Designing a minibinder for a Ktedonobacteraceae polyketide cyclase family protein

The target is a polyketide cyclase / dehydrase and lipid transport protein from Ktedonobacteraceae: MKVVKTVLIKRPIEDVFTYVTDMKKVTEWTPASEIRQIGSGPICVGACYWQAGEFFGRRLEFTTEITQYEAPRQFGLKSLTGPVTLETLMLFEPSGENTRVTMTGEGEPGGLFKFARSLVSSMLDKQLDAQLEKLKRRLEQDS

The starting binder has 90 residues: SNVSFDELVEILANAVEEFDKYSAGEESKEKKKYEKAKKKFMKAKAKGEATKKQMIDLARAMIAFVAKKEGKKADELGLLAGMIVVGLQQ

The site is largely hydrophobic. The target's helices present Leu112, Phe113, Phe115, Leu119 and Met123, with polar Ser118, Ser122 and Lys126 alongside, while neighboring strands and loops supply Phe56, Gly57, Arg58, Leu60 and Pro83. The starting binder meets this surface mainly with helices 1 and 4.

All structures and binding effects described here are computed predictions, with no laboratory measurement behind them. Each mutant of the binder is made from, and compared with, the best design so far, called the parent.

1. What does arginine in place of Met83 do? This helix 4 methionine nestles among the target's Phe56, Phe113, Leu119 and Met123. The mutant is strongly disfavored by the calculation. No reliable binding arrangement emerges, probably because a charged side chain is costly to bury among hydrophobic groups.

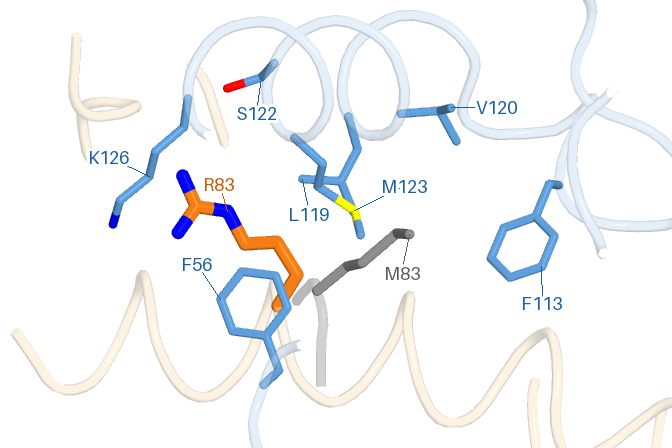
Arginine in place of Met83, with the old side chain gray, the new one orange and target residues, including Phe56, Phe113, Leu119 and Met123, blue. Dashes in these pictures mark polar contacts in a single prediction; the text follows the consensus of the predictions, so the two can differ.

2. How does phenylalanine in place of Ile84 fare? The isoleucine, next along helix 4, only grazes the target's Leu119. The calculation disfavors the mutation by a wide margin and leaves the binder's placement uncertain. A rigid aromatic ring may be too bulky for this space.

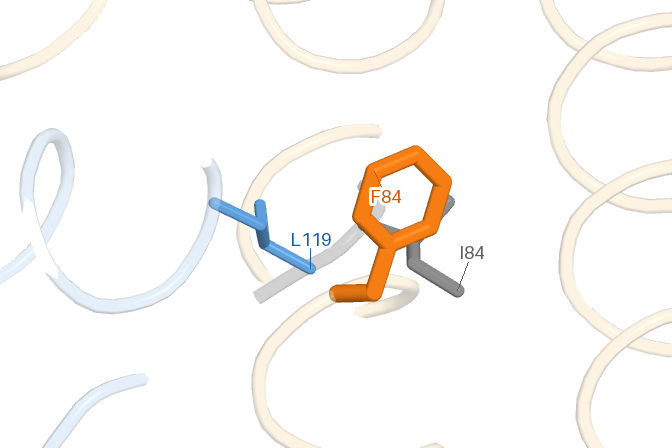
Phenylalanine in place of Ile84, with the target's Leu119.

3. What about lysine in place of Ser1? The binder's first residue forms a backbone hydrogen bond with the target's Ser122. The calculation is essentially indifferent, so the parent stays. Lysine makes the same bond, which plausibly depends little on the side chain.

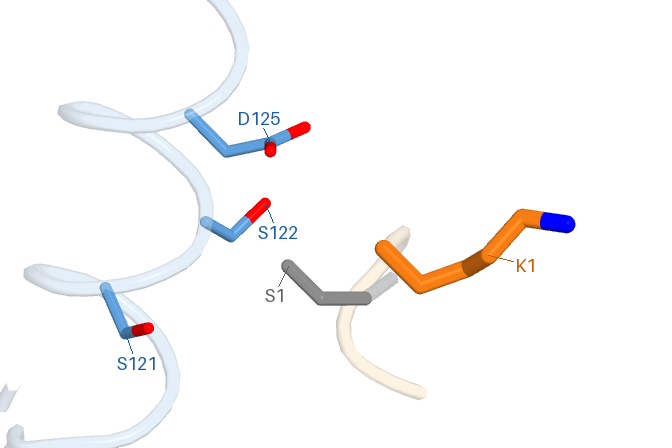
Lysine in place of Ser1, with the target's Ser121, Ser122 and Asp125.

4. What happens with asparagine in place of Ile84, the residue that brushes the target's Leu119? This mutant is heavily disfavored, and its complex cannot be modelled with confidence. Asparagine is near isoleucine in size but polar and less suited to a helix, so even a light contact may need a nonpolar side chain.

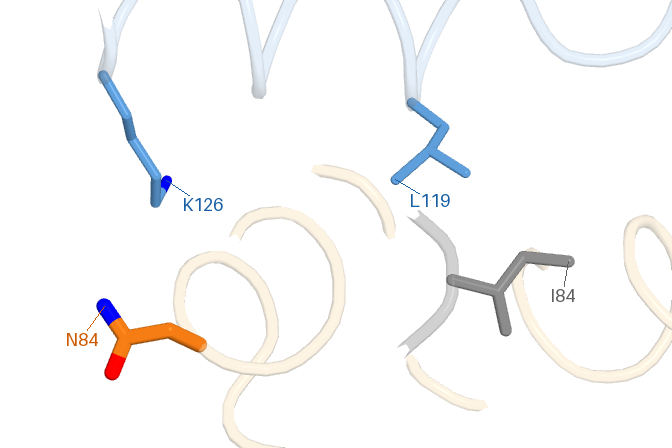
Asparagine in place of Ile84, laid onto the parent's pose, with the target's Leu119.

5. What comes of aspartate in place of Ala15 together with glutamine in place of Ala74? Ala15, in helix 1, lightly touches the target's Phe115, and Ala74, in helix 4, just reaches its Arg59. The calculation strongly disfavors the pair and finds no dependable docking. A charge beside the aromatic ring could be responsible, as could the added bulk, but the two mutations cannot be separated.

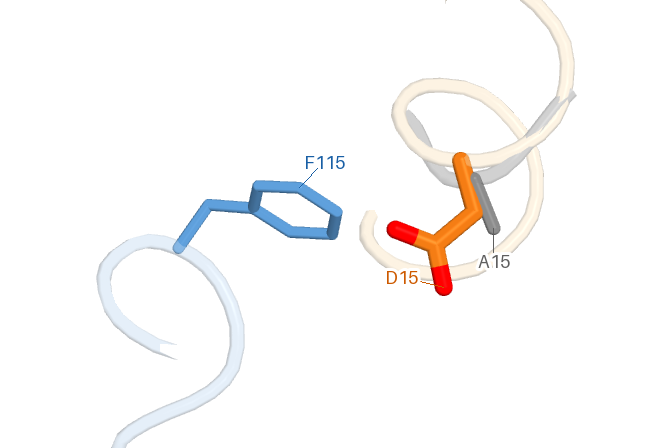
Aspartate in place of Ala15, laid onto the parent's pose, with the target's Phe115.

6. How do methionine in place of Ile63 and leucine in place of Ile84 fare together? Ile63, in helix 3, skims the target's Arg58, as Ile84 does its Leu119. This mutant is favored by the calculation and becomes the parent. Leu84 now rests against the target's Leu119, while Met63 brushes its Phe56, Gly57 and Arg58. Leucine may fit because it is nonpolar, comfortable in a helix and smaller than phenylalanine, though this result alone credits neither mutation.

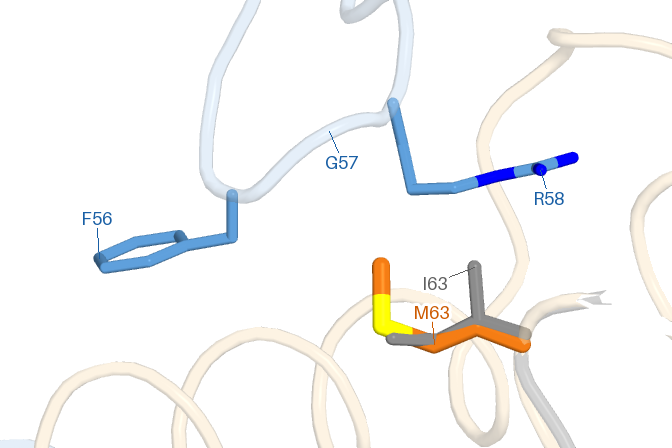
Methionine in place of Ile63, with the target's Phe56, Gly57 and Arg58.

7. What follows from isoleucine in place of Glu76 and leucine in place of Val86, both in helix 4? Glu76 lies against the target's Leu112 and Phe113 and hydrogen bonds to the Leu112 backbone, while Val86 meets the target's Phe56 and Met123. The combination is sharply disfavored, with no trustworthy structure for the complex. Isoleucine's side chain cannot hydrogen bond, and leucine may crowd a space that fits valine. Either could contribute.

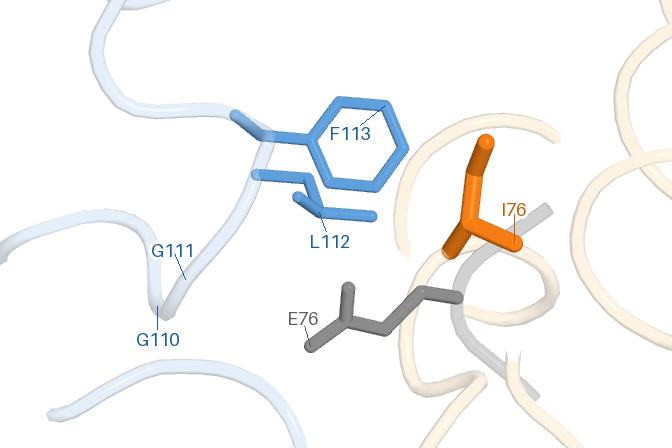
Isoleucine in place of Glu76, with the target's Gly110, Gly111, Leu112 and Phe113.

8. What is the effect of valine in place of Glu7 plus leucine in place of Ala67? Glu7, in helix 1, hydrogen bonds to the target's Ser118, and Ala67, in helix 3, grazes its Arg58. The calculation strongly disfavors this mutant. Val7 and Leu67 make only glancing contact with those same partners, although the binder's Asn2 gains a hydrogen bond to the target's Lys126. Losing the Ser118 bond is a plausible cost, but the leucine may share the blame.

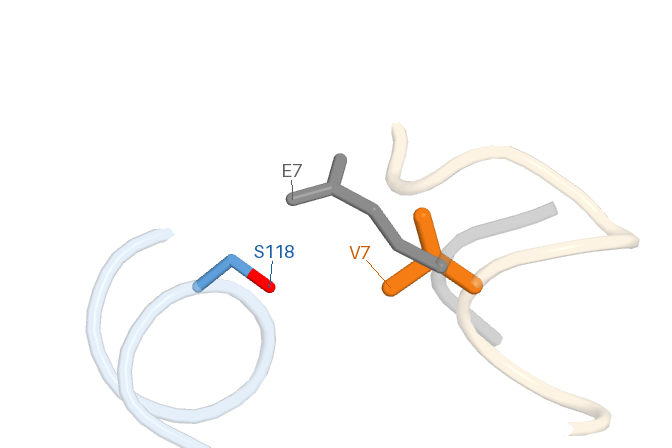
Valine in place of Glu7, with the target's Ser118.

9. How does valine in place of Met83 compare? In this parent, the methionine still reaches the target's Phe56, Phe113, Leu119 and Met123. Valine is disfavored by a large margin, and the binder has no convincing placement. Taken with the arginine result, this suggests that the position needs methionine's length and flexibility as well as its nonpolar character.

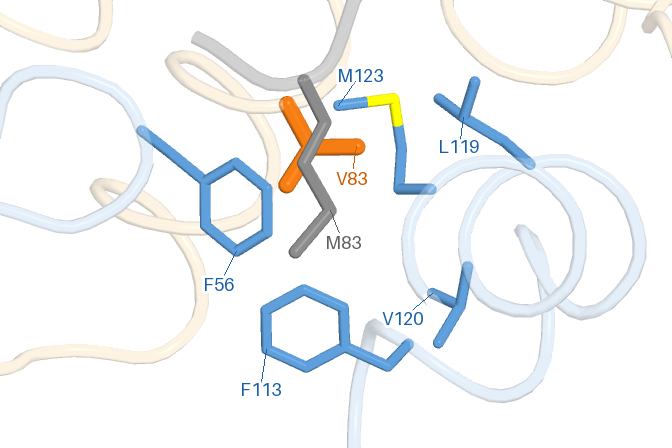
Valine in place of Met83, with the target's Phe56, Phe113, Leu119, Val120 and Met123.

10. What does tryptophan in place of Glu76 bring? The glutamate contacts the target's Leu112 and Phe113 and bonds to the Leu112 backbone. The calculation disfavors the mutation. The ring lies against the target's Gly82, Pro83 and Phe113 but gives up Leu112, and the new surface apparently does not repay that loss.

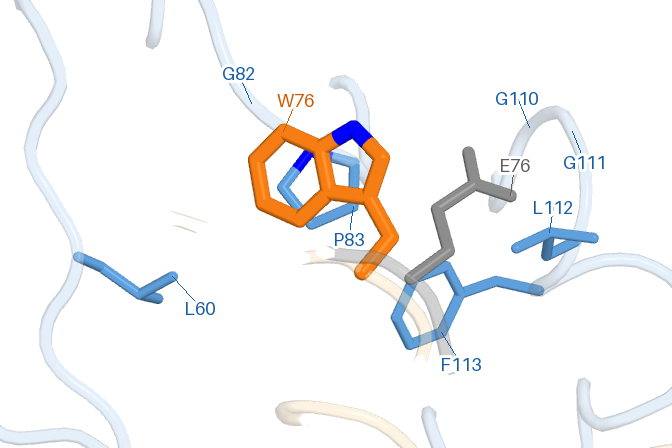
Tryptophan in place of Glu76, with target residues including Gly82, Pro83, Leu112 and Phe113.

11. What about tyrosine in place of Lys45? This helix 2 lysine has no lasting contact with the target. The mutant is favored by the calculation and takes over as the parent. Tyr45 makes no consistent contact either, but elsewhere the binder's Val66 and Lys69 gain backbone hydrogen bonds to the target's Arg58, and its Asp75 settles against the target's Leu60. Tyrosine might subtly adjust how the helices sit together, though the contacts do not reveal how.

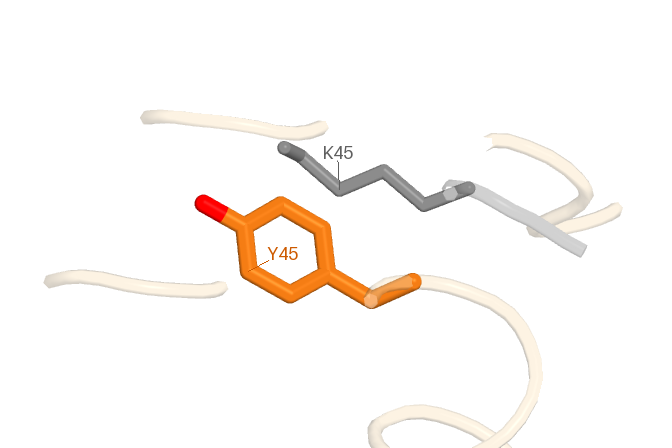
Tyrosine in place of Lys45, with no target residue near enough to draw.

12. What happens with isoleucine in place of Met63, restoring the starting residue? The methionine now lies against the target's Gly57. The reversal is disfavored, so methionine stays. Isoleucine manages only a faint touch on the target's Arg58. This isolates a contribution from Met63, whose longer, unbranched chain probably reaches the target's loop more easily.

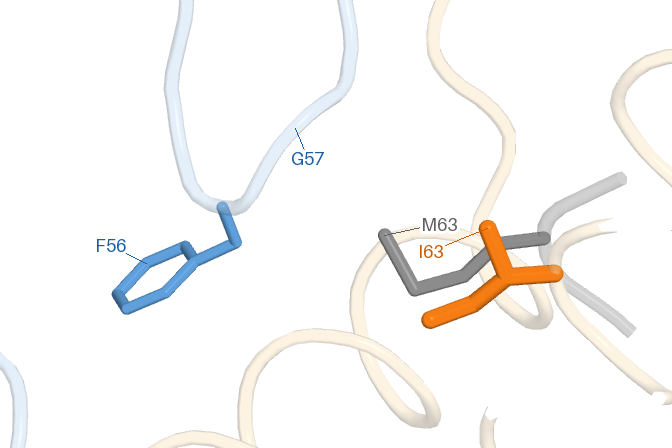
Isoleucine in place of Met63, with the target's Phe56 and Gly57.

13. How does lysine in place of Glu18 fare? This helix 1 glutamate leans on the target's Leu112 and Phe115. The calculation heavily disfavors the charge reversal. Lysine keeps Leu112 but loses Phe115, and the target's Arg58 loses its backbone hydrogen bonds with the binder's Val66 and Lys69, along with a salt bridge to the binder's Asp75. Such scattered losses suggest that the whole binder shifts.

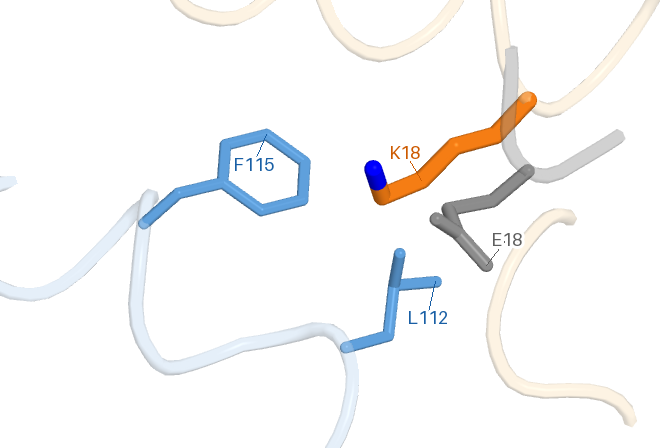
Lysine in place of Glu18, with the target's Leu112 and Phe115.

14. What do aspartate in place of Glu18 and methionine in place of Glu76 do together? Both glutamates contact the target's Leu112, with Glu18 also on its Phe115 and Glu76 on its Phe113. The mutant is strongly disfavored. Asp18 retains only Leu112, Met76 exchanges Leu112 for the target's Pro83, and the same bonds to Arg58 disappear. Aspartate keeps the charge but may lack the reach, while methionine drifts much as tryptophan does. Neither mutation is tested alone.

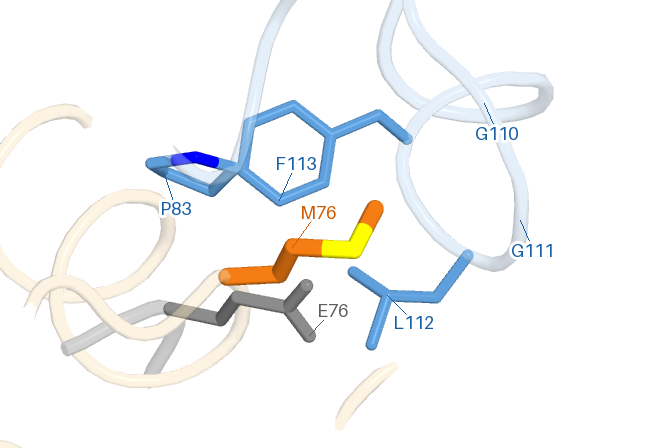
Methionine in place of Glu76, with target residues including Pro83, Leu112 and Phe113.

15. What results from alanine in place of Leu77? This helix 4 leucine sits against the target's Leu112. The calculation disfavors the mutation by a wide margin. Alanine scarcely reaches Leu112, the binder's Ile11 leaves the target's Phe115, and the backbone bonds to the target's Arg58 vanish, although the binder's Leu79 gains contact with that arginine. Leu77 seems to help seat the wider interface.

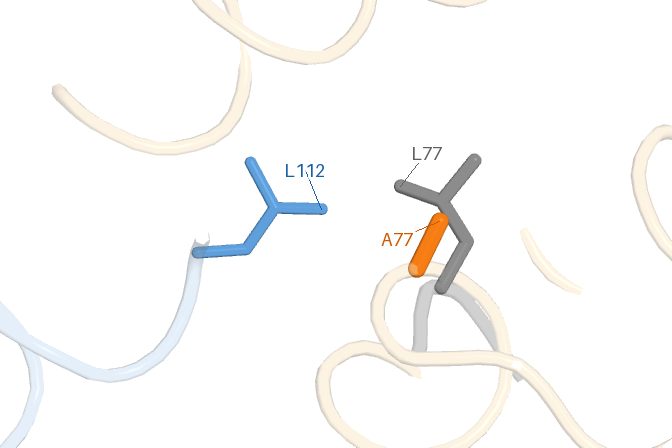
Alanine in place of Leu77, with the target's Leu112.

16. How do valine in place of Ala61 and methionine in place of Leu77 compare with the parent? Ala61, in helix 3, has no regular target partner, while Leu77 meets the target's Leu112. The pair is strongly disfavored by the calculation. Met77 keeps that contact and Val61 gains none. The binder's Gly71 and Lys72 form backbone hydrogen bonds with the target's Arg58 and Glu61, respectively, but the bonds from its Val66 and Lys69 are lost, and its Asp75 leaves the target's Leu60. Lys72 also approaches the target's like-charged Arg59. This rearrangement may be the cost, and either mutation could cause it.

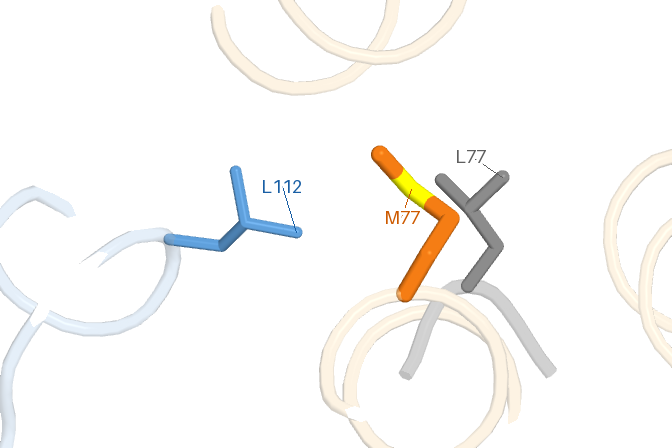
Methionine in place of Leu77, with the target's Leu112.

The best design overall is mutant 11, which carries tyrosine in place of Lys45, methionine in place of Ile63 and leucine in place of Ile84. The calculation strongly favors it over the start and predicts its interface with confidence.

Its sequence is: SNVSFDELVEILANAVEEFDKYSAGEESKEKKKYEKAKKKFMKAYAKGEATKKQMIDLARAMMAFVAKKEGKKADELGLLAGMLVVGLQQ

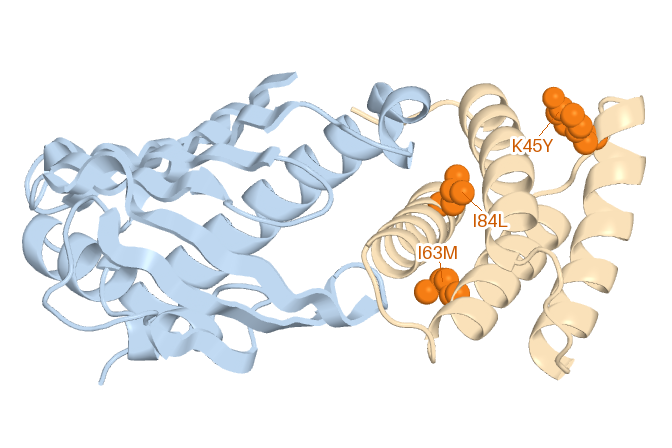
The final complex, with the target pale blue, the binder pale orange and the side chains that differ from the start as orange spheres.

What does this target want from a binder? The predictions favor a nonpolar face on helix 4, centered on a long, flexible Met83 among the target's Phe56, Phe113, Leu119, Val120 and Met123. Around it, the binder's leucines at 77, 79, 80 and 84 and its Val86 cover the hydrophobic surface, joined by Leu8 and Ile11 from helix 1.

At the edges, the predictions favor keeping the binder's glutamates: Glu7 bonded to the target's Ser118, and Glu18 and Glu76 against its Leu112. They also favor Met63 reaching the target's Gly57, and an arrangement in which the target's Arg58 is held by backbone bonds with Val66 and Lys69 and a salt bridge with Asp75. The binder's Tyr45 appears to help indirectly.

The binder mutations to avoid, by the same predictions, are a charged or short residue at 83, an aromatic or polar one at 84, a truncated side chain at 77 and a reversed charge at 18. Extra hydrophobicity is no sure gain either, since every mutant with a nonpolar residue at 76, alone or paired with another mutation, is disfavored.